Engineer: How does a nanobody grip a site made largely of glycine-rich loops, with much backbone and only scattered hydrophobic side chains? The target is a Fusarium endoglucanase.

Target sequence: MKFLNIVSLIAAVVSASPTTPSKTLDKRATTWCEAFGSVQTAGYTVYHNNWGRGEATSGEQCTTFNSYKSGSFSWSTKWSWAGGNIHVKSYSNVALENINKKVSAIKSIPTKWTWRYTGTNMVSDVAYDLWLAPSVGANNKYEIMIWVGSYGGAGPISDHGSTPLATLTINGSQWKLFRGPNGDTTVYSFVSTQNLGNFQGDLLPFLTYLTKSQGVPSSYVATSFQAGTEPFVGSNCVFATSAYSLSVN

Starting nanobody: QVQLQESGGGLVMTGGSLRLSCAVSGRTVDDYVMAWFRQAPGKEREFVSGMFAGTGVTYSADSVKDRFTISRDKTKNTVYLQMNSLKPEDTAVYYCAAQKYFFANLGTSERGFDYWGQGTQVTVSS

Computed backbone of the complex, before any changes:
């Protein structure tokens, strides 16, 4: 079923779950090149997460945790993927998990993300991935993606084609909003009109727009806030985060 | 504003080859996901082959992936469909389509593309 494969490509965030024991080292660089690997530091987890590698005809990806200093992560992922041209191969990310606060109880989500991306014939995105569930311990029902970068024509899930539900100014940038299903979840994607390699601001306005204007209940609980990249295909691609922070107040 | 114009259709014998062209104007082809769709008489429009034109990465329907190849020429701002080993069931009007973003759940659906050409007829005779 070709359309089922396409849906799996963009919204395949299930593989963000760790399957390998976390390393405890928070001052030394750690590199993973296998399918999975993670390290936990300061209440966050850095994930390698090559969950979709089996869709490729060839390639590799290695993720490096460099450091955590003064509340800020430095990490990178280097990859080449060929084949499975419309399928996501991974989501290397930094995750804050077990947030367990209602959207209505969150006062702010300050974040800073300084990143760069190089590569040949690259199709990929750079996005925050925010998850909401009806209650603590329940399955997630909403996925909110905030695309701060896209390359080679990568785009979000949409059940309404290219006409955005809204065009918004948030944090001094313009965003197009899209909605579409992924299994039992509803995905909302805020897509920046520009690549924002030095992004700073509060993510809460993205959530409150959804609760006020799109019918997302403000009583829903934030479960996990992640930030990373979804590669599709490319050669000698390097995603580098020199500074990343995110907290929930 | 992007505009698309197909050409190169015609009559061809079973087993033959044909090359369709889609001239892109108003914008550089590199900014778009480009695709070919086709519609046989009495049938719904169906996806044939697509391309992330900026990078050259392609994807195709299983029924044609061994016989049809999408490509582009950046200097001519043109997308091509090379059709080999043609069969009577390939008879259709072929449409060029464009979209700025690859919508993952609509990448092979006509709903995933905003810009369309007028079509060019391909007829494969036995």
């Amino acid at each position: 079923m070709k359309f089922l494969n396409i849906v799996s490509l963009i919204a395949a965030v299930v593989s963000a779950s760790p399957t390998t024991p976390s390393k405890t080292l928070d001052k030394r660089a750690t590199t993973w090149c296998e399918a999975f690997g993670s390290v936990q530091t300061a209440g966050y987890t850095v994930y390698h997460n090559n969950w979709g590698r089996g869709e490729a005809t060839s390639g590799e990806q290695c993720t490096t945790f460099n450091s955590y200093k003064s509340g800020s992560f430095s990490w990178s992922t280097k990859w080449s993927w060929a084949g499975g041209n419309i399928h996501v191969k991974s989501y290397s990310n930094v995750a804050l998990e077990n947030i367990n606060k209602k959207v209505s109880a969150i006062k702010s989500i300050p974040t800073k993300w300084t990143w760069r991306y190089t590569g040949t014939n690259m199709v990929s995105d750079v996005a925050y991935d925010l998850w909401l569930a009806p209650s603590v311990g329940a399955n997630n029902k909403y996925e909110i993606m905030i695309w701060v970068g896209s390359y080679g024509g990568a785009g979000p899930i949409s059940d309404h084609g290219s006409t955005p539900l809204a065009t918004l100014t948030i944090n001094g940038s313009q965003w197009k909003l899209f909605r579409g299903p992924n299994g039992d979840t509803t995905v909302y994607s805020f897509v920046s009109t520009q690549n924002l390699g030095n992004f700073q601001g509060d993510l809460l306005p993205f959530l409150t727009y959804l609760t006020k204007s799109q019918g997302v209940p403000s009583s829903y609980v934030a479960t996990s806030f992640q930030a990373g990249t979804e590669p599709f295909v490319g050669s000698n691609c390097v995603f580098a985060t020199s500074a990343y922070s995110l907290s929930v107040n | 504003q992007v505009q698309l114009q197909e050409s190169g259709g015609g009559l061809v014998m079973t087993g033959g080859s044909l090359r369709l062209s889609c001239a892109v104007s108003g914008r550089t082809v590199d900014d778009y996901v480009m695709a070919w769709f086709r519609q046989a008489p009495g049938k719904e429009r169906e996806f044939v082959s697509g391309m992330f034109a900026g990078t050259g990465v392609t994807y195709s329907a299983d029924s044609v992936k061994d016989r049809f190849t999408i490509s582009r020429d950046k200097t001519k701002n043109t997308v091509y469909l090379q059709m080999n080993s043609l069969k009577p069931e390939d008879t259709a009007v072929y449409y060029c389509a464009a979209q700025k973003y690859f919508f993952a759940n609509l990448g092979t659906s006509e709903r995933g593309f905003d810009y369309w050409g007028q079509g060019t007829q391909v007829t494969v005779s036995s």

Analyst: Such a surface offers backbone hydrogen bonds and close packing. All structures and binding effects here are predictions, and they may be mistaken. Numbering is sequential along each chain, not by an antibody scheme. Each candidate carries swaps in the nanobody and is compared with the reference, the best design so far.

Engineer: What about L106Q? L106, in CDR3, only grazes target S158 and G161.

Analyst: The swap is computed to be unfavorable, and no reliable pose emerges. Such light contacts don't explain why.

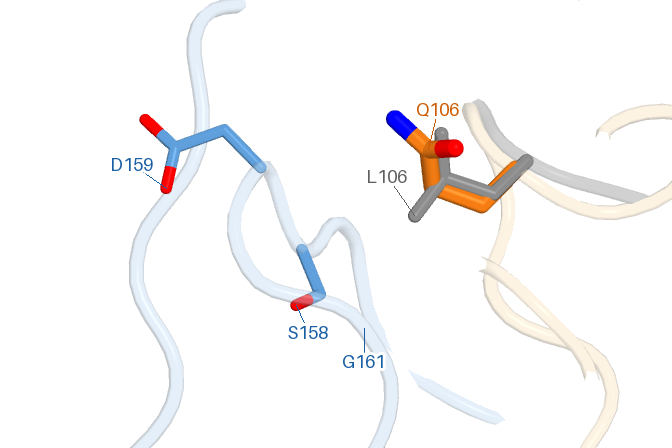
L106Q beside target S158, D159 and G161, with the old side chain gray, the new one orange and target residues blue. These views use one predicted model apiece and draw its polar contacts as dashes; a bond that most other predictions lack is treated as absent in the text.

Engineer: And F102N? This CDR3 phenylalanine rests on target I86 and makes backbone hydrogen bonds with target G153 and G155.

Analyst: It is inferior by the score, with an uncertain pose. Asparagine has the same backbone atoms, so the likely loss is the ring against isoleucine.

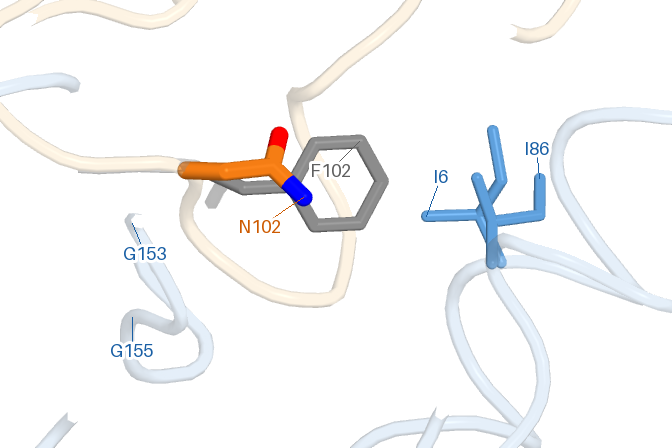
F102N laid onto the earlier pose, near target I86, G153 and G155.

Engineer: Take F103S with G107F, both in CDR3. F103 lies against target P156, S158, G161, S162 and F178, while G107 has no stable contact.

Analyst: This pair is computed to be strongly unfavorable and cannot be placed confidently. Serine may leave that patch uncovered, or a ring at 107 may strain the loop.

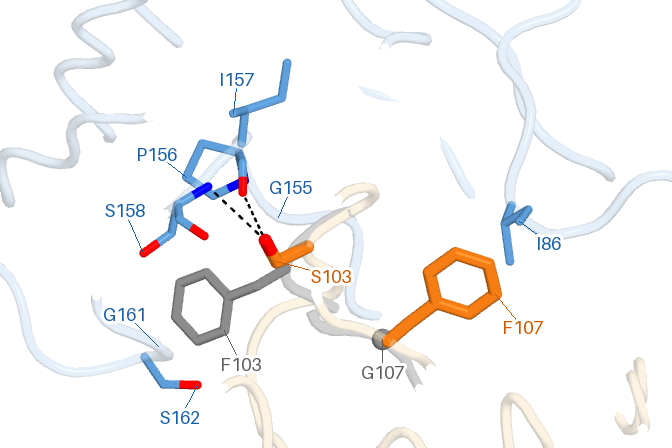
F103S and G107F, with target I86 and the G155 to S158 stretch.

Engineer: How about F52Y with A104F? F52, in CDR2, meets target V123 and G153, and A104, in CDR3, meets target I6.

Analyst: By the score it is far inferior, and the binding mode is unresolved. Both swaps add bulk at existing contacts, so either could cause crowding.

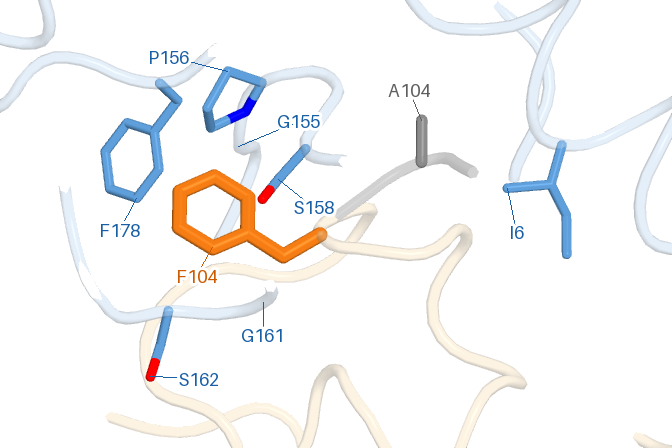
A104F laid onto the earlier pose, near target I6, P156 and F178.

Engineer: What does F102Y do to the ring on target I86?

Analyst: It is computed to be favorable and becomes the reference. Y102 keeps the packing and the backbone bonds. Elsewhere, F52 leaves target G153, and nanobody V57 and T58 lose target N85. The contacts don't account for the gain.

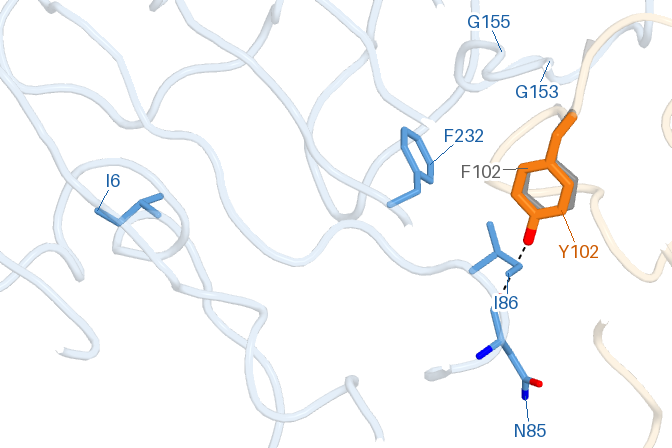
F102Y among target I86, G153, G155 and F232.

Engineer: On that reference, consider D30S with L106Q. D30, in CDR1, has no lasting target contact, and L106 still brushes target S158 and G161.

Analyst: The candidate is inferior by the score. S30 makes no stable contact either, and Q106 brushes only target S158. Neither clearly explains the decline.

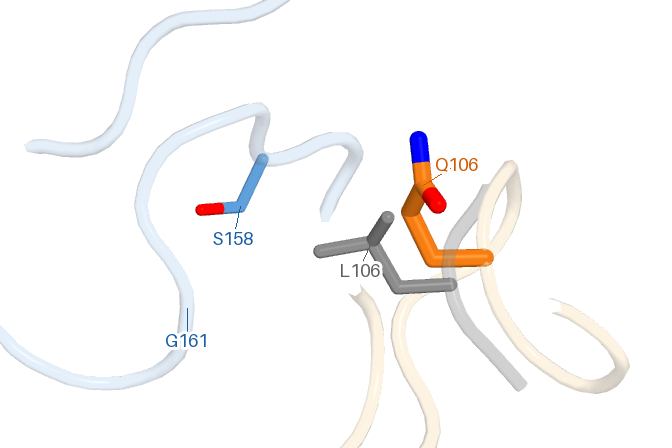
L106Q, from the pair with D30S, beside target S158 and G161.

Engineer: And L106Q alone, from those same light contacts?

Analyst: That is also computed to be unfavorable, so the decline doesn't require D30S. Q106 again just skims target S158, and its amide apparently finds no partner.

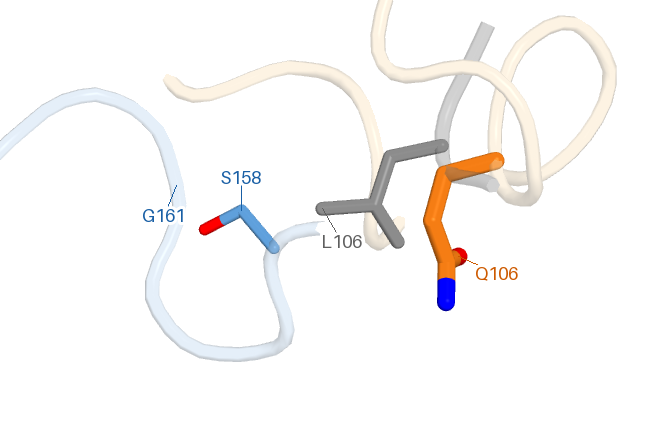
L106Q alone, beside target S158 and G161.

Engineer: Take Y102F with N105G. Y102 holds target I86, G153 and G155. N105, in CDR3, lies on target I157 and hydrogen-bonds to the backbone of target S158.

Analyst: The result is far inferior by the score. F102 keeps its contacts and the lost CDR2 contacts return, but G105 only grazes target M1 and L4. This is the starting design plus N105G, so losing asparagine's packing and hydrogen bond probably deepens the drop.

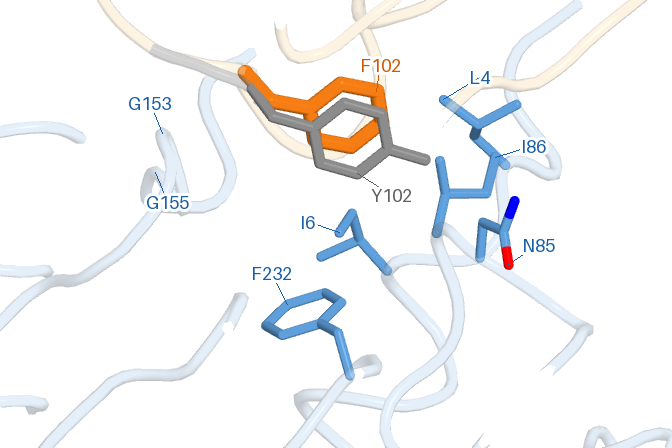
Y102F near target I86, G153 and G155.

Engineer: What of Y59E with L106T? Y59, in CDR2, leans on target I86, and L106 skims target S158 and G161.

Analyst: Together they are computed to be highly unfavorable, with no dependable pose. A charge replacing a ring beside isoleucine is a plausible cause, though threonine may contribute.

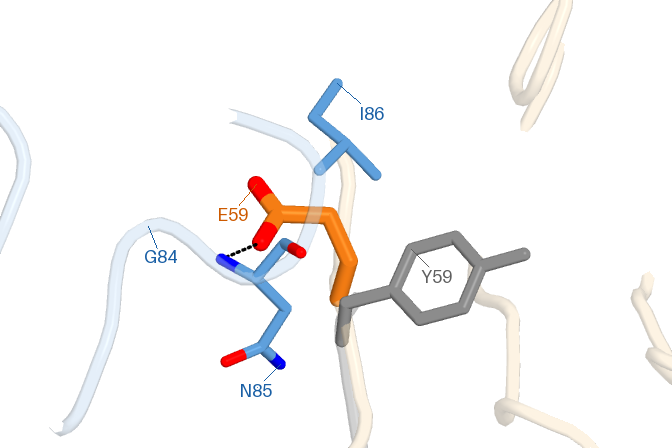
Y59E near target G84, N85 and I86.

Engineer: And F52S with Y101F? F52 now sits against target I86 and V123. Y101, in CDR3, lightly touches target G153, A154, G155 and K176.

Analyst: This candidate is much inferior by the score, and its placement is doubtful. Serine would give up a hydrophobic contact, but tyrosine's missing hydroxyl could matter too.

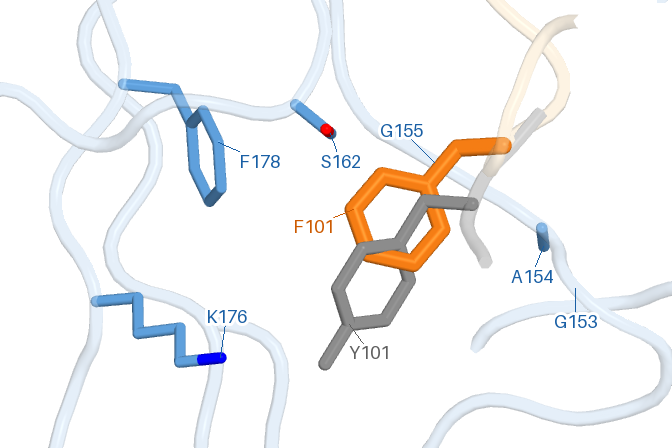
Y101F near target G153, A154, G155 and K176.

Engineer: Consider F52Q with N105T, replacing the ring on target I86 and V123 and the amide bonded to target S158.

Analyst: The combination is computed to be very unfavorable, and no pose is trustworthy. Glutamine is polar for that patch, and threonine may not reach the backbone. Their effects can't be separated.

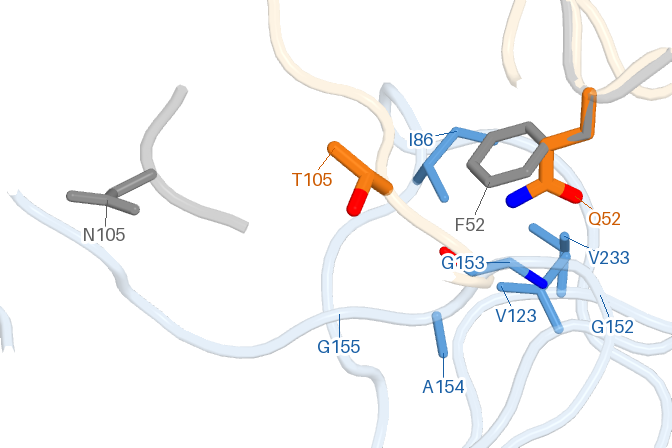
F52Q and N105T laid onto the earlier pose, with target I86, V123 and G152 to G155.

Engineer: How about F52W with Y101N? The old rings meet target I86 and V123, and the edge of the target's glycine-rich loop, respectively.

Analyst: By the score it is far inferior, again without a credible pose. Tryptophan may be too large. Smaller, larger and more polar replacements for F52 all fare badly, though each comes with another swap.

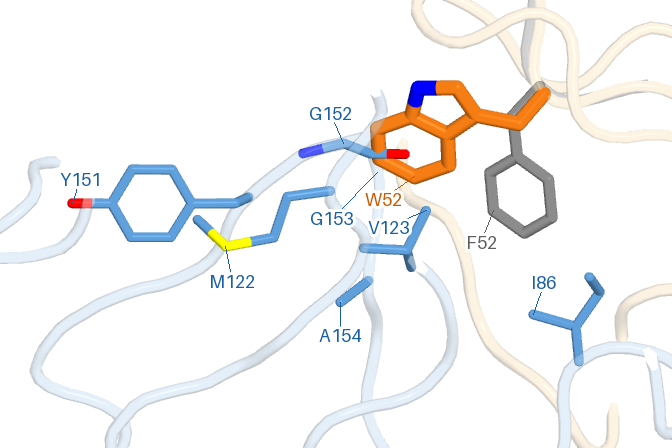
F52W laid onto the earlier pose, near target I86, V123 and G153.

Engineer: And F103D with L106N? F103 covers the target patch around P156 and F178, with L106 at its rim.

Analyst: These swaps are computed to be strongly unfavorable, leaving the pose undetermined. Aspartate, like serine, would remove broad ring packing, and it adds charge near target D159. L106N may share the cost.

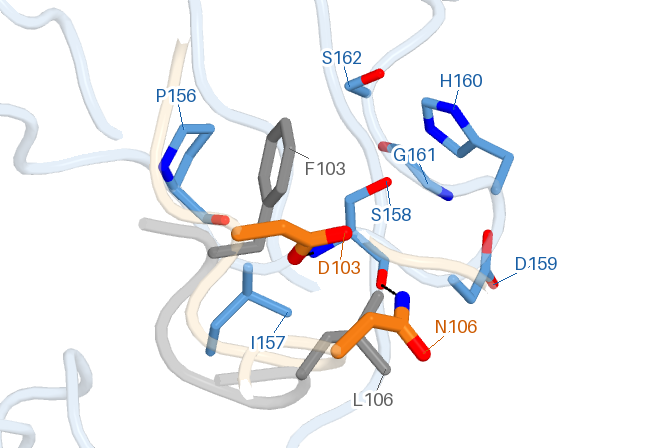
F103D and L106N along target P156 to S162.

Engineer: What about G56D with L106Q? G56, in CDR2, has no stable contact, and L106 grazes target S158 and G161.

Analyst: This candidate is far superior by the score and becomes the reference. The pose shifts. D56 packs against target N121 and hydrogen-bonds to it through its own backbone, while Q106 settles on target G161, which F103 leaves. Nanobody F52 and A53 gain target G152, A53 with a backbone hydrogen bond. Since L106Q alone is unfavorable on the same reference, G56D makes the difference, at least alongside Q106. Replacing glycine may steady CDR2.

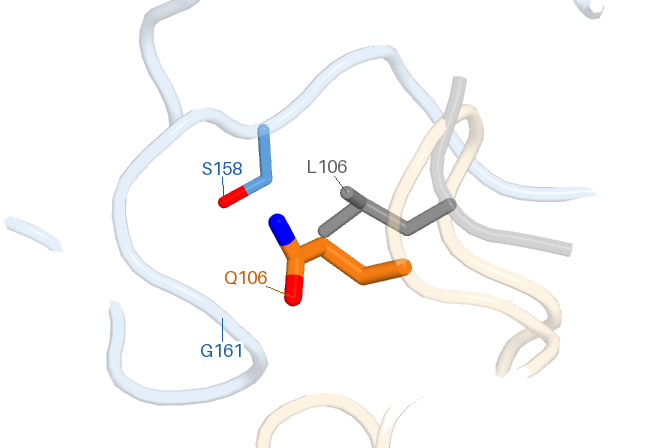
L106Q, from the pair with G56D, beside target S158 and G161.

Engineer: Take Y102F with D114A. Y102 still holds target I86, G153 and G155, and D114, in CDR3, hydrogen-bonds to target S162.

Analyst: The pair is computed to be favorable and is carried forward. F102 keeps those contacts, while A114 merely brushes target S162. F52 gains target N85, and A104 loses a contact with target I157. Shedding a charge at the interface might outweigh the lost bond, but neither swap is isolated here.

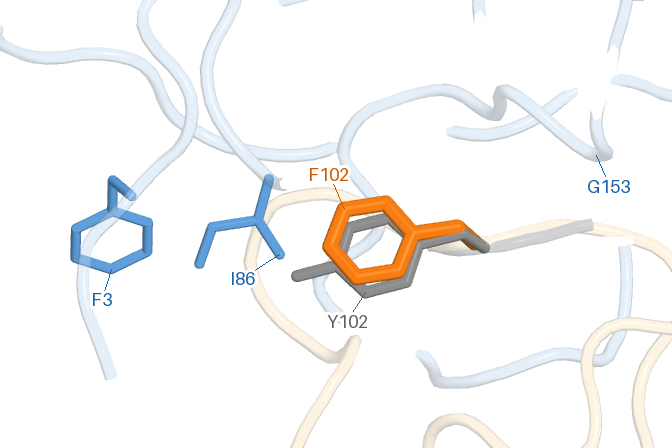
Y102F near target F3, I86 and G153.

Engineer: Which design is best overall?

Analyst: That one, carrying G56D, L106Q and D114A, with position 102 back to phenylalanine. It is far superior to the start by the score, and its predicted interface is confident.

Final nanobody: QVQLQESGGGLVMTGGSLRLSCAVSGRTVDDYVMAWFRQAPGKEREFVSGMFAGTDVTYSADSVKDRFTISRDKTKNTVYLQMNSLKPEDTAVYYCAAQKYFFANQGTSERGFAYWGQGTQVTVSS

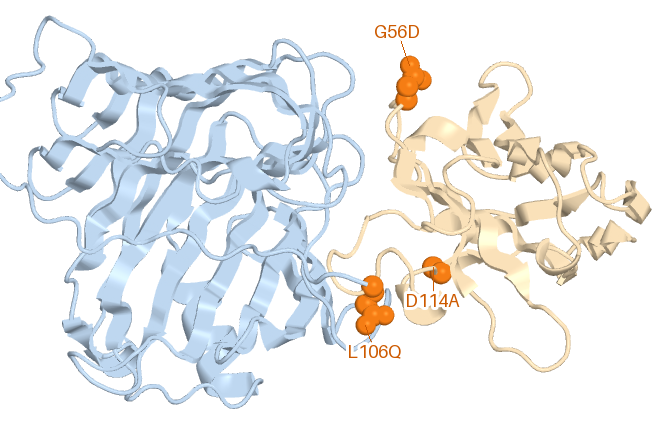
The final complex, with the target pale blue, the nanobody pale orange and side chains that differ from the start as orange spheres.

Engineer: What does this target want from a binder?

Analyst: The predictions favor aromatic rings on its hydrophobic spots and hydrogen bonds to its exposed backbone. In CDR3, that means phenylalanine or tyrosine at 102 over target I86, phenylalanine at 103 against target P156 and F178, and asparagine at 105 reaching the backbone of target S158. Nanobody R111 adds bonds to the backbone of target D159 and S162.

In CDR2, they favor keeping F52 against target I86 and V123, keeping Y59 on target I86, and placing aspartate at 56 beside target N121. Glutamine at 106 is favored only in company with D56, and the hydrogen bond from D114 appears dispensable.

They argue against small polar or charged replacements for the rings, extra bulk at 52 or 104, and shortening N105. Apart from F102N, those warnings come from paired swaps, so they are less certain for any one position.